Q: The target is a VOC domain-containing protein from Pseudomonadota: MAAKVHHVGISVPDLDRAVKFFADVFGVTSAKVESDEVRNLYLEFENFTLQITEDPGRLYGETFGRLDHIAITVDDLDTTVQRLQDHDVAMVWEKPVRVGDVRCNFTRRQGGVGVVFQLSDEHGATHPSQEFHPGMMTDLIEEP

The starting binder is a nanobody, numbered sequentially: EVQLVESGGGLVQAGGSLRLSCVASGIDIGGYTLAWYRQPPGNERDWVATIIASYIVYADSVKGRFTVSRDNAKNTLYLQMNSLEPEDTATYYCWDDDTDIWGQGTLVTVSS

Predicted structure:
Amino acid sequence: MAAKVHHVGISVPDLDRAVKFFADVFGVTSAKVESDEVRNLYLEFENFTLQITEDPGRLYGETFGRLDHIAITVDDLDTTVQRLQDHDVAMVWEKPVRVGDVRCNFTRRQGGVGVVFQLSDEHGATHPSQEFHPGMMTDLIEEP
Amino acid sequence: EVQLVESGGGLVQAGGSLRLSCVASGIDIGGYTLAWYRQPPGNERDWVATIIASYIVYADSVKGRFTVSRDNAKNTLYLQMNSLEPEDTATYYCWDDDTDIWGQGTLVTVSS
Repeated sequence: MAAKVHHVGISVPDLDRAVKFFADVFGVTSAKVESDEVRNLYLEFENFTLQITEDPGRLYGETFGRLDHIAITVDDLDTTVQRLQDHDVAMVWEKPVRVGDVRCNFTRRQGGVGVVFQLSDEHGATHPSQEFHPGMMTDLIEEP
Repeated sequence: EVQLVESGGGLVQAGGSLRLSCVASGIDIGGYTLAWYRQPPGNERDWVATIIASYIVYADSVKGRFTVSRDNAKNTLYLQMNSLEPEDTATYYCWDDDTDIWGQGTLVTVSS
């Protein structure tokens, strides 16, 4: 059984600010765009993907973003869920749910290790990577 | 003391729209996981939609017709229901995962 981190998810109130921050500070210029009812941008580091979701409705306090979840791809979702439940970690749904093209479930925040895990045994559909720079961020945001 | 109070239910004709509200006290709705469920008359409770982490996920039966949103200034979760069908008739509940608290429910009746 192998588990791999698929992505780390954060939410931000302002996607332009967040993308500029990661571009300026860490030099990340490659991204994938996924548009559903929520604007998502996947920043591609050399060894992992950071999902950034614009959600001005969340509480951020004095921060301009917050950790949402860690997405982990596992060999067998049902087996992994059973092991989580054996360790008293509850799941959000009784059965897997499709989020986009991916069958997944999430751990409940209550009673876990202090972070929400998104678990899937499928690889999701992804859009091709795009190169961009800060002046192009508005166009990315306006592409639902 | 955590409370969730739903409102906005009523009688509506098929094809119509309603907006339900869930006002929270004792918690901030800008947290991690909130959901809407519904219980049709004489049936078991069905999942409708969940906000979790950065995701909003809908049951297949309502996708494209229902929209969840929230307003932190009013500490309120909303369910906008469009293109209502008689099968949507149910008592609608909001639920907070962190506390496992349910609201009292608000009845939606969709007539033919």

A: All structures and binding effects here are computed, not measured.

Q: Does Ala53His/Ser54Thr/Tyr55Asn in CDR2 cost any binding?

A: Yes, predicted binding falls. Tyr55 hydrogen-bonds to the target's His7, Gln51, His69 and Gln118, whereas Asn55 only touches target Val99. Thr54 loses serine's bonds to target Asp68, and the binder shifts. No single substitution can be blamed.

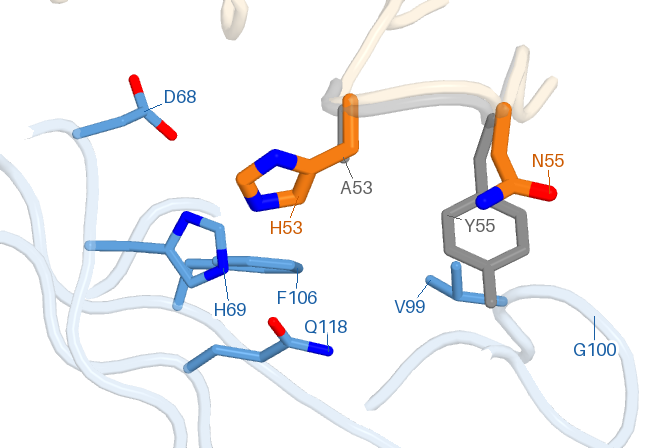
Tyr55Asn and Ala53His, with the old binder overlaid on the new pose, old side chains gray, new ones orange, and target Asp68, His69 and Val99 blue. These views use one predicted model apiece and draw its polar contacts as dashes; the description keeps to bonds found in a majority of the models.

Q: Is the effect of Thr33Glu in CDR1 positive, negative or null?

A: Null, as modelled. Threonine has no stable contact and glutamate only grazes target Val116, so the starting design remains the baseline.

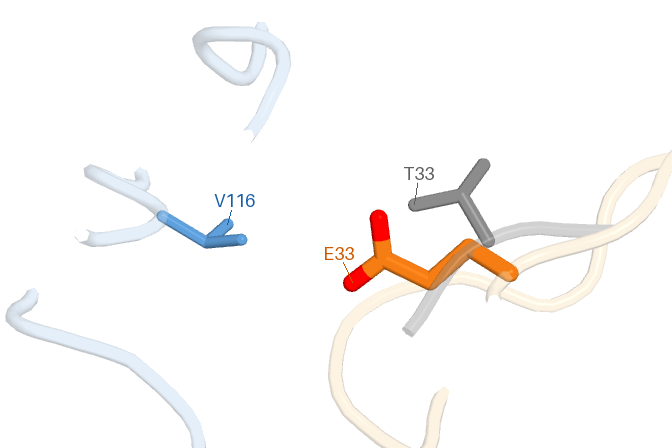
Thr33Glu with target Val116.

Q: Is Asp97Leu in CDR3 bad news for binding?

A: No, the prediction is good news, and this becomes the baseline. Leucine gives up a salt bridge to target Arg108 but keeps the packing and backbone hydrogen bond there, and reaches target Val92. That hydrophobic contact may outweigh the lost charge pair.

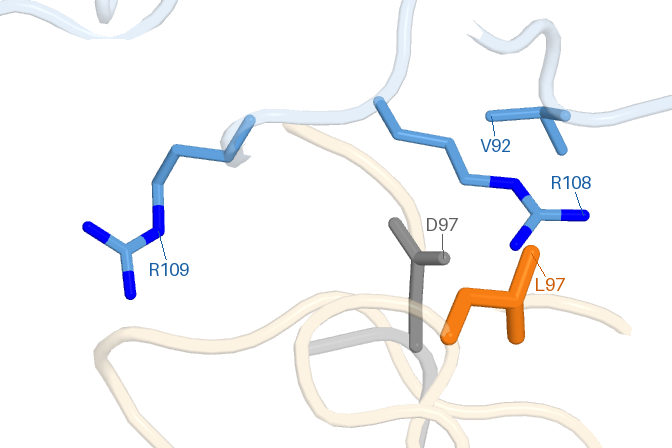
Asp97Leu with target Val92 and Arg108.

Q: Would you expect Ser54Asn to destabilise the complex?

A: No, predicted stability holds. Asparagine keeps the hydrogen bonds to target Asp68 and adds others to target Ser11 and Thr53, perhaps only repaying the cost of shedding water. Ser54 stays.

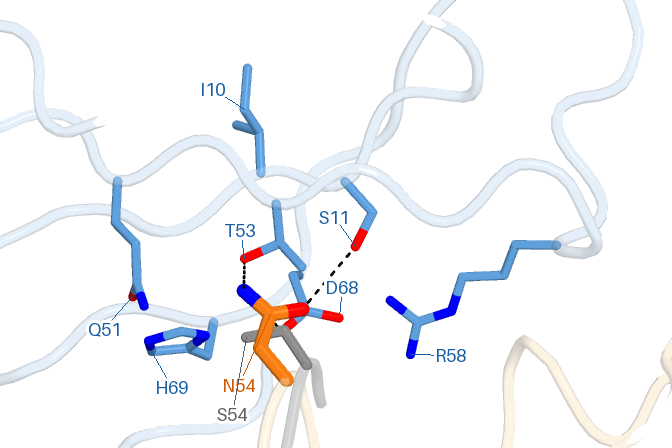
Ser54Asn with target Ser11, Thr53 and Asp68.

Q: Up, down or flat: how does Tyr55Lys/Leu97Ile affect binding?

A: Flat, in the prediction, so neither is kept. Ile97 still rests against target Val92 and Arg108. Lys55 loses tyrosine's bonds to target Gln51 and Gln118, retaining only target Val99. The contacts don't explain why that is tolerated.

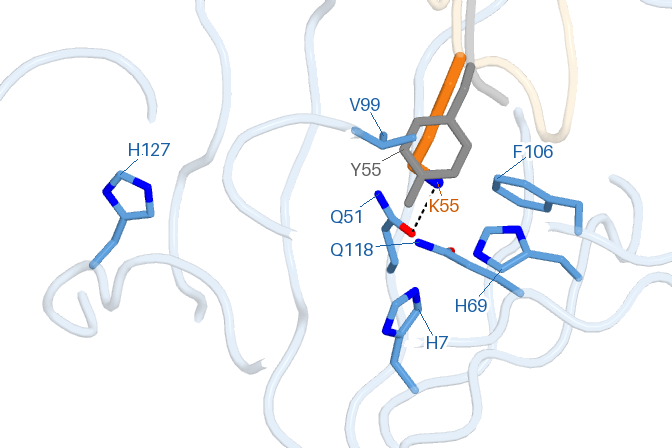
Tyr55Lys with target Gln51, Val99 and Gln118.

Q: True or false: Tyr55His/Asp98Thr changes binding very little from the baseline.

A: False; predicted binding deteriorates sharply. His55 also retains only target Val99, Thr98 loses aspartate's salt bridge to target Arg109, and the binder moves. Weakening CDR2 and CDR3 contacts together may be the problem.

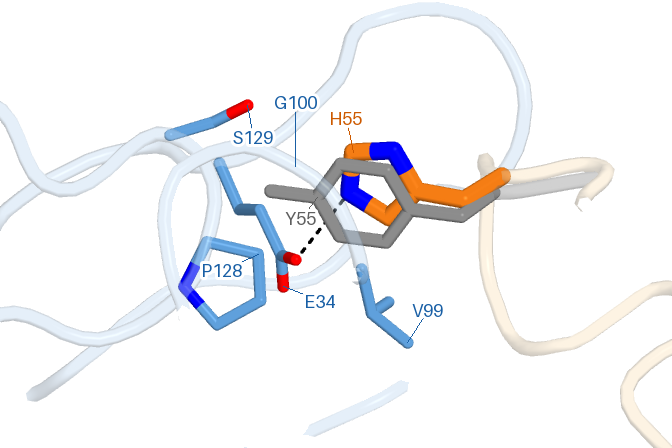
Tyr55His with target Val99 and Gly100, the old binder overlaid on the new pose.

Q: Does Thr50Met in CDR2 cost anything?

A: No, modelled binding holds. Methionine keeps threonine's contact with target Trp93 and adds target Val92, but the binder repositions and loses contacts elsewhere, possibly cancelling the gain. Thr50 stays.

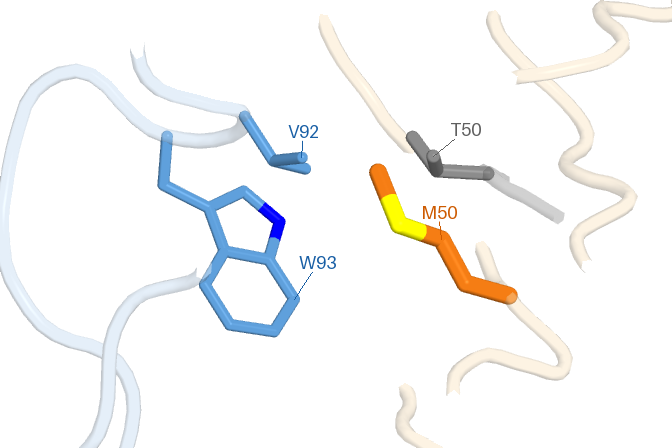
Thr50Met with target Val92 and Trp93.

Q: Is Ser54Ala positive, negative or null for affinity?

A: The computed effect is null, and the baseline stands. Alanine loses the side-chain hydrogen bond to target Asp68 but keeps the backbone one and still touches target Thr53, suggesting the hydroxyl is dispensable.

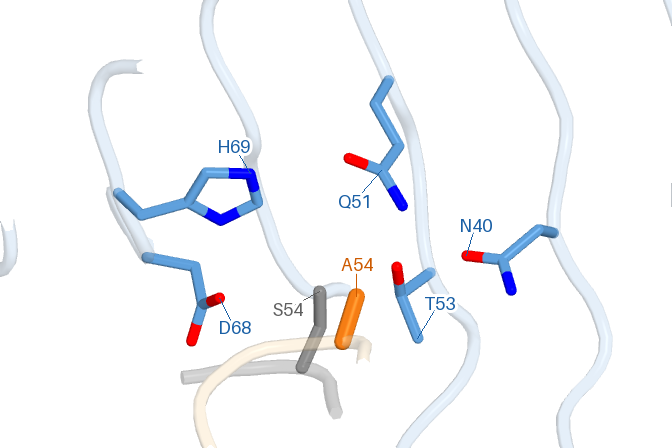
Ser54Ala with target Thr53 and Asp68.

Q: Is Ala53Phe/Thr99Asn bad news?

A: No, predicted binding improves, and both join the baseline. Alanine touches target Asp68 and His69; the phenyl ring also reaches the target's hydrophobic Phe106 and Val116. Binder position 99, previously without a stable contact, merely brushes target Gln110. The ring's packing plausibly helps, though neither substitution is tested alone.

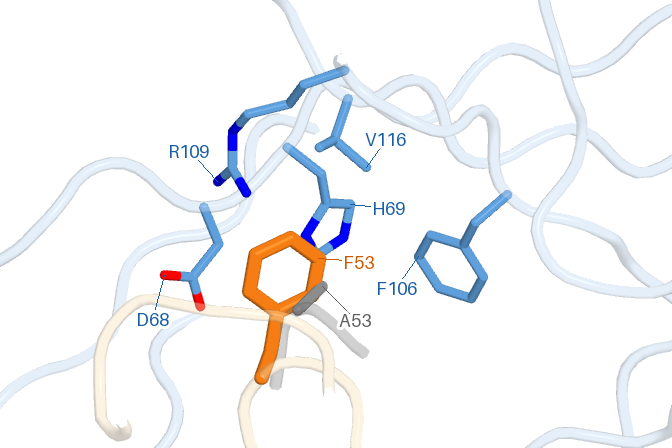
Ala53Phe with target Asp68, His69, Phe106 and Val116.

Q: Would you expect Gly31Asp/Tyr32Asp/Ile56Lys to destabilise the complex?

A: No, it is predicted to be stabilised, and all three carry forward. In CDR1, Gly31 hardly reaches the target, while Asp31 forms salt bridges with its Arg58 and Arg66. Asp32 grazes target Arg109 where tyrosine had no stable contact, and Lys56 loses a faint contact with target Glu37. Negative charge may suit this arginine-rich surface.

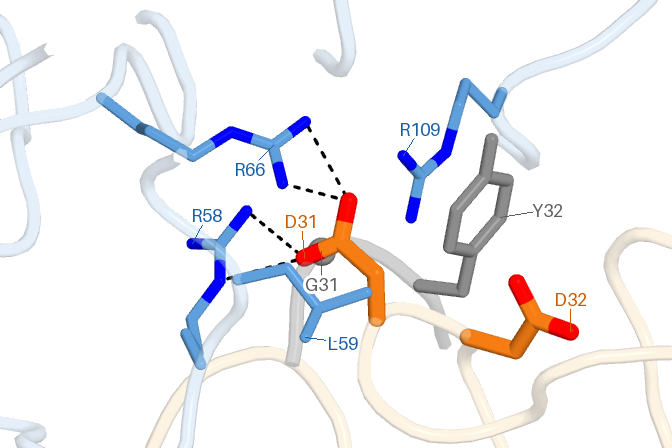
Gly31Asp and Tyr32Asp with target Arg58, Arg66 and Arg109.

Q: Up, down or flat for Asp31Val/Tyr55Met/Asp98Trp?

A: Flat, as modelled, so none is adopted. The salt bridges from binder positions 31 and 98 vanish, and the binder shifts, placing Met55 against target Trp93. Trp98 spreads across target Arg66, Asp68, Arg109 and Val116, which may compensate.

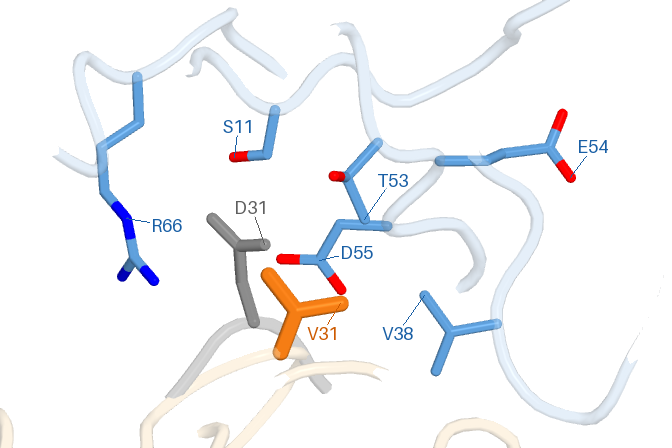
Asp31Val with target Thr53, Asp55 and Arg66, the old binder overlaid on the new pose.

Q: True or false: Asp31Thr/Ile52Leu/Phe53Trp makes little difference.

A: False; predicted binding weakens. Thr31 cannot form aspartate's salt bridges, and Trp53 loses target Val116, while Leu52 keeps isoleucine's contact with target Phe106. The larger ring may fit less well, but its effect isn't isolated.

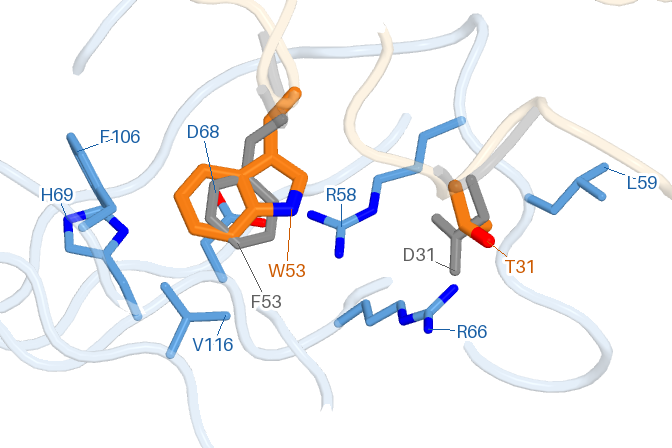
Phe53Trp and Asp31Thr with target Arg58, Arg66, Phe106 and Val116.

Q: Does Asp31Gly alone cost any binding?

A: No cost is predicted, though the baseline keeps Asp31. The bridges to target Arg58 and Arg66 disappear, while binder Leu97 and Asp100 regain bonds to target Arg108. Asp31 therefore seems inessential, and cannot simply be credited with the earlier gain.

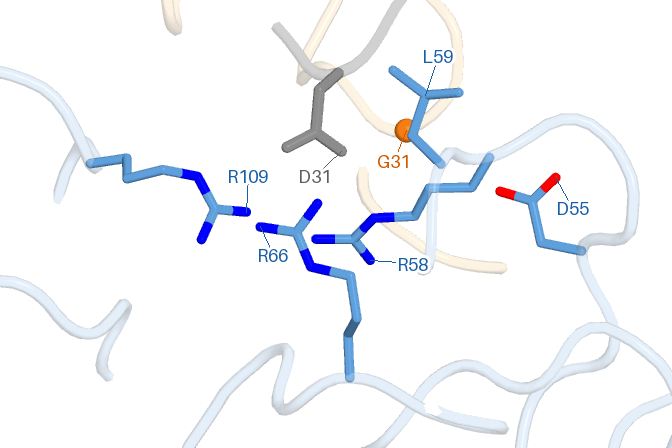
Asp31Gly with target Arg58, Arg66 and Arg109.

Q: Is the effect of Val57Arg in CDR2 positive, negative or null?

A: Strongly negative, in the prediction. Valine nestles against target Trp93, Val97 and Val99. Arginine loses the last of these, binder Trp47 comes off the other two, and binder Thr50 loses its hydrogen bond to target Trp93. A long, charged side chain probably disrupts this hydrophobic cluster.

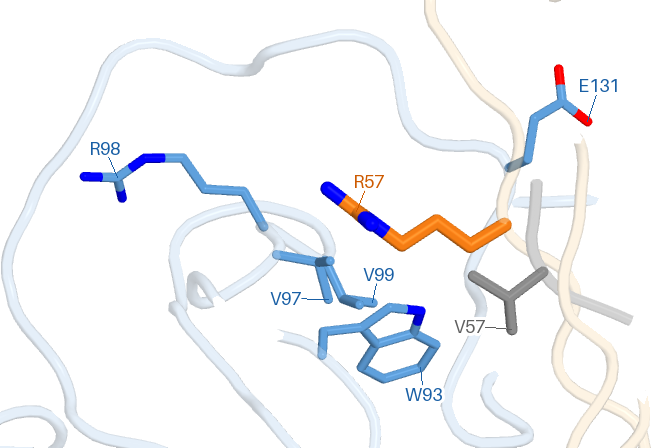
Val57Arg with target Trp93, Val97 and Val99.

Q: Is Asp31Gln/Ile52Ala/Asp98Glu bad news?

A: Yes, computed binding drops. Gln31 and Glu98 trade salt bridges for hydrogen bonds and packing. Ala52 still touches target Phe106 but offers less hydrophobic surface. Any of these could contribute.

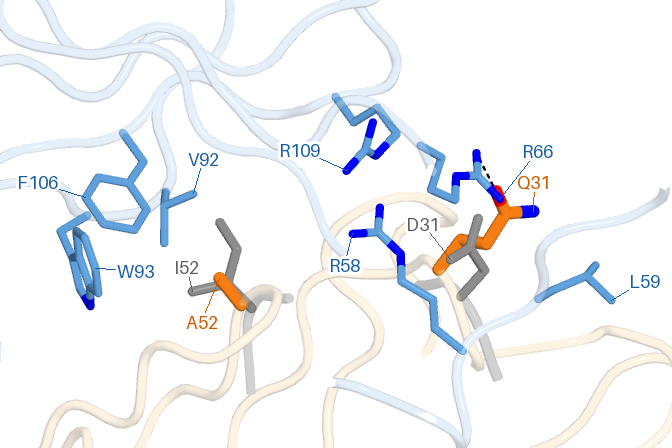
Asp31Gln and Ile52Ala with target Leu59, Arg66 and Phe106.

Q: Would you expect Asp31Trp/Phe53Arg/Trp95Arg to destabilise the complex?

A: Yes, the predicted loss is large. Trp31 touches target Arg58 without aspartate's bridges. Arg53 pairs with target Asp68 but leaves target Phe106 and Val116. In CDR3, Arg95 replaces packing against target Arg108 with a nearby positive charge, which is probably repulsive.

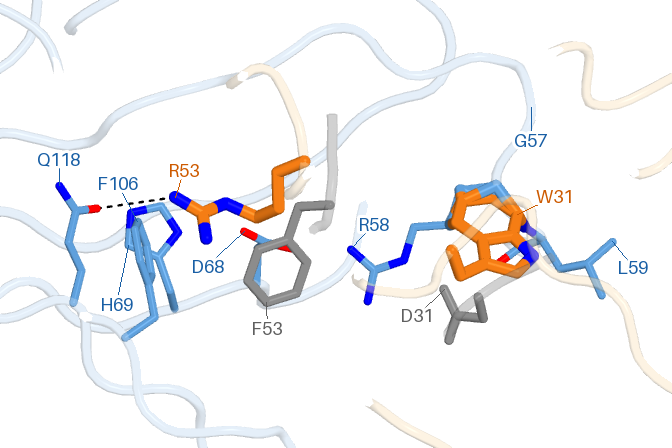
Phe53Arg and Asp31Trp with target Arg58, Asp68, His69 and Phe106.

Q: Which design is best overall?

A: The one carrying Gly31Asp/Tyr32Asp/Ala53Phe/Ile56Lys/Asp97Leu/Thr99Asn. It is predicted to bind far better than the start, with moderate confidence in its interface: EVQLVESGGGLVQAGGSLRLSCVASGIDIGDDTLAWYRQPPGNERDWVATIIFSYKVYADSVKGRFTVSRDNAKNTLYLQMNSLEPEDTATYYCWDLDNDIWGQGTLVTVSS

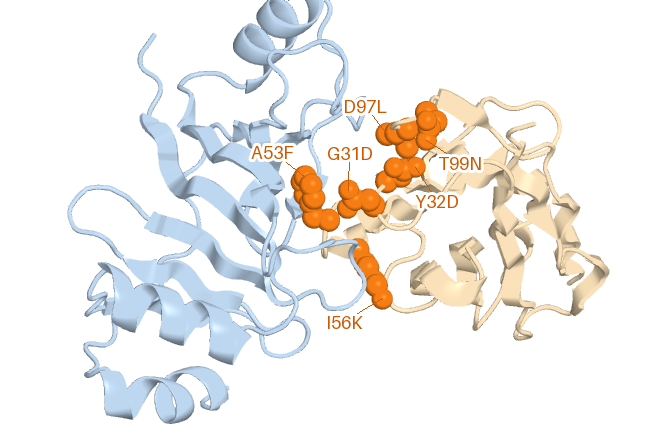
The final complex, with the target pale blue, the binder pale orange and the substituted side chains as orange spheres.

Q: What does this target want from a binder?

A: The predictions favor hydrophobic packing on its strands: binder Trp47, Thr50 and a compact Val57 around target Trp93, binder Ile52 and Phe53 against target Phe106, and an aliphatic residue at binder position 97 against target Val92. Single substitutions support this most directly at positions 57 and 97.

Binder Tyr55 bonds to target Gln51 and binder Asp98 pairs with target Arg109, though some combinations replace them without predicted loss. An acidic CDR1 appears to suit the target's arginines, yet binder position 31 tolerates glycine, and extra hydrogen bonds at 54 bring no predicted gain. The predictions argue against arginine at binder position 57 and, less certainly, at 53 and 95, where it sacrifices hydrophobic packing or faces a like charge.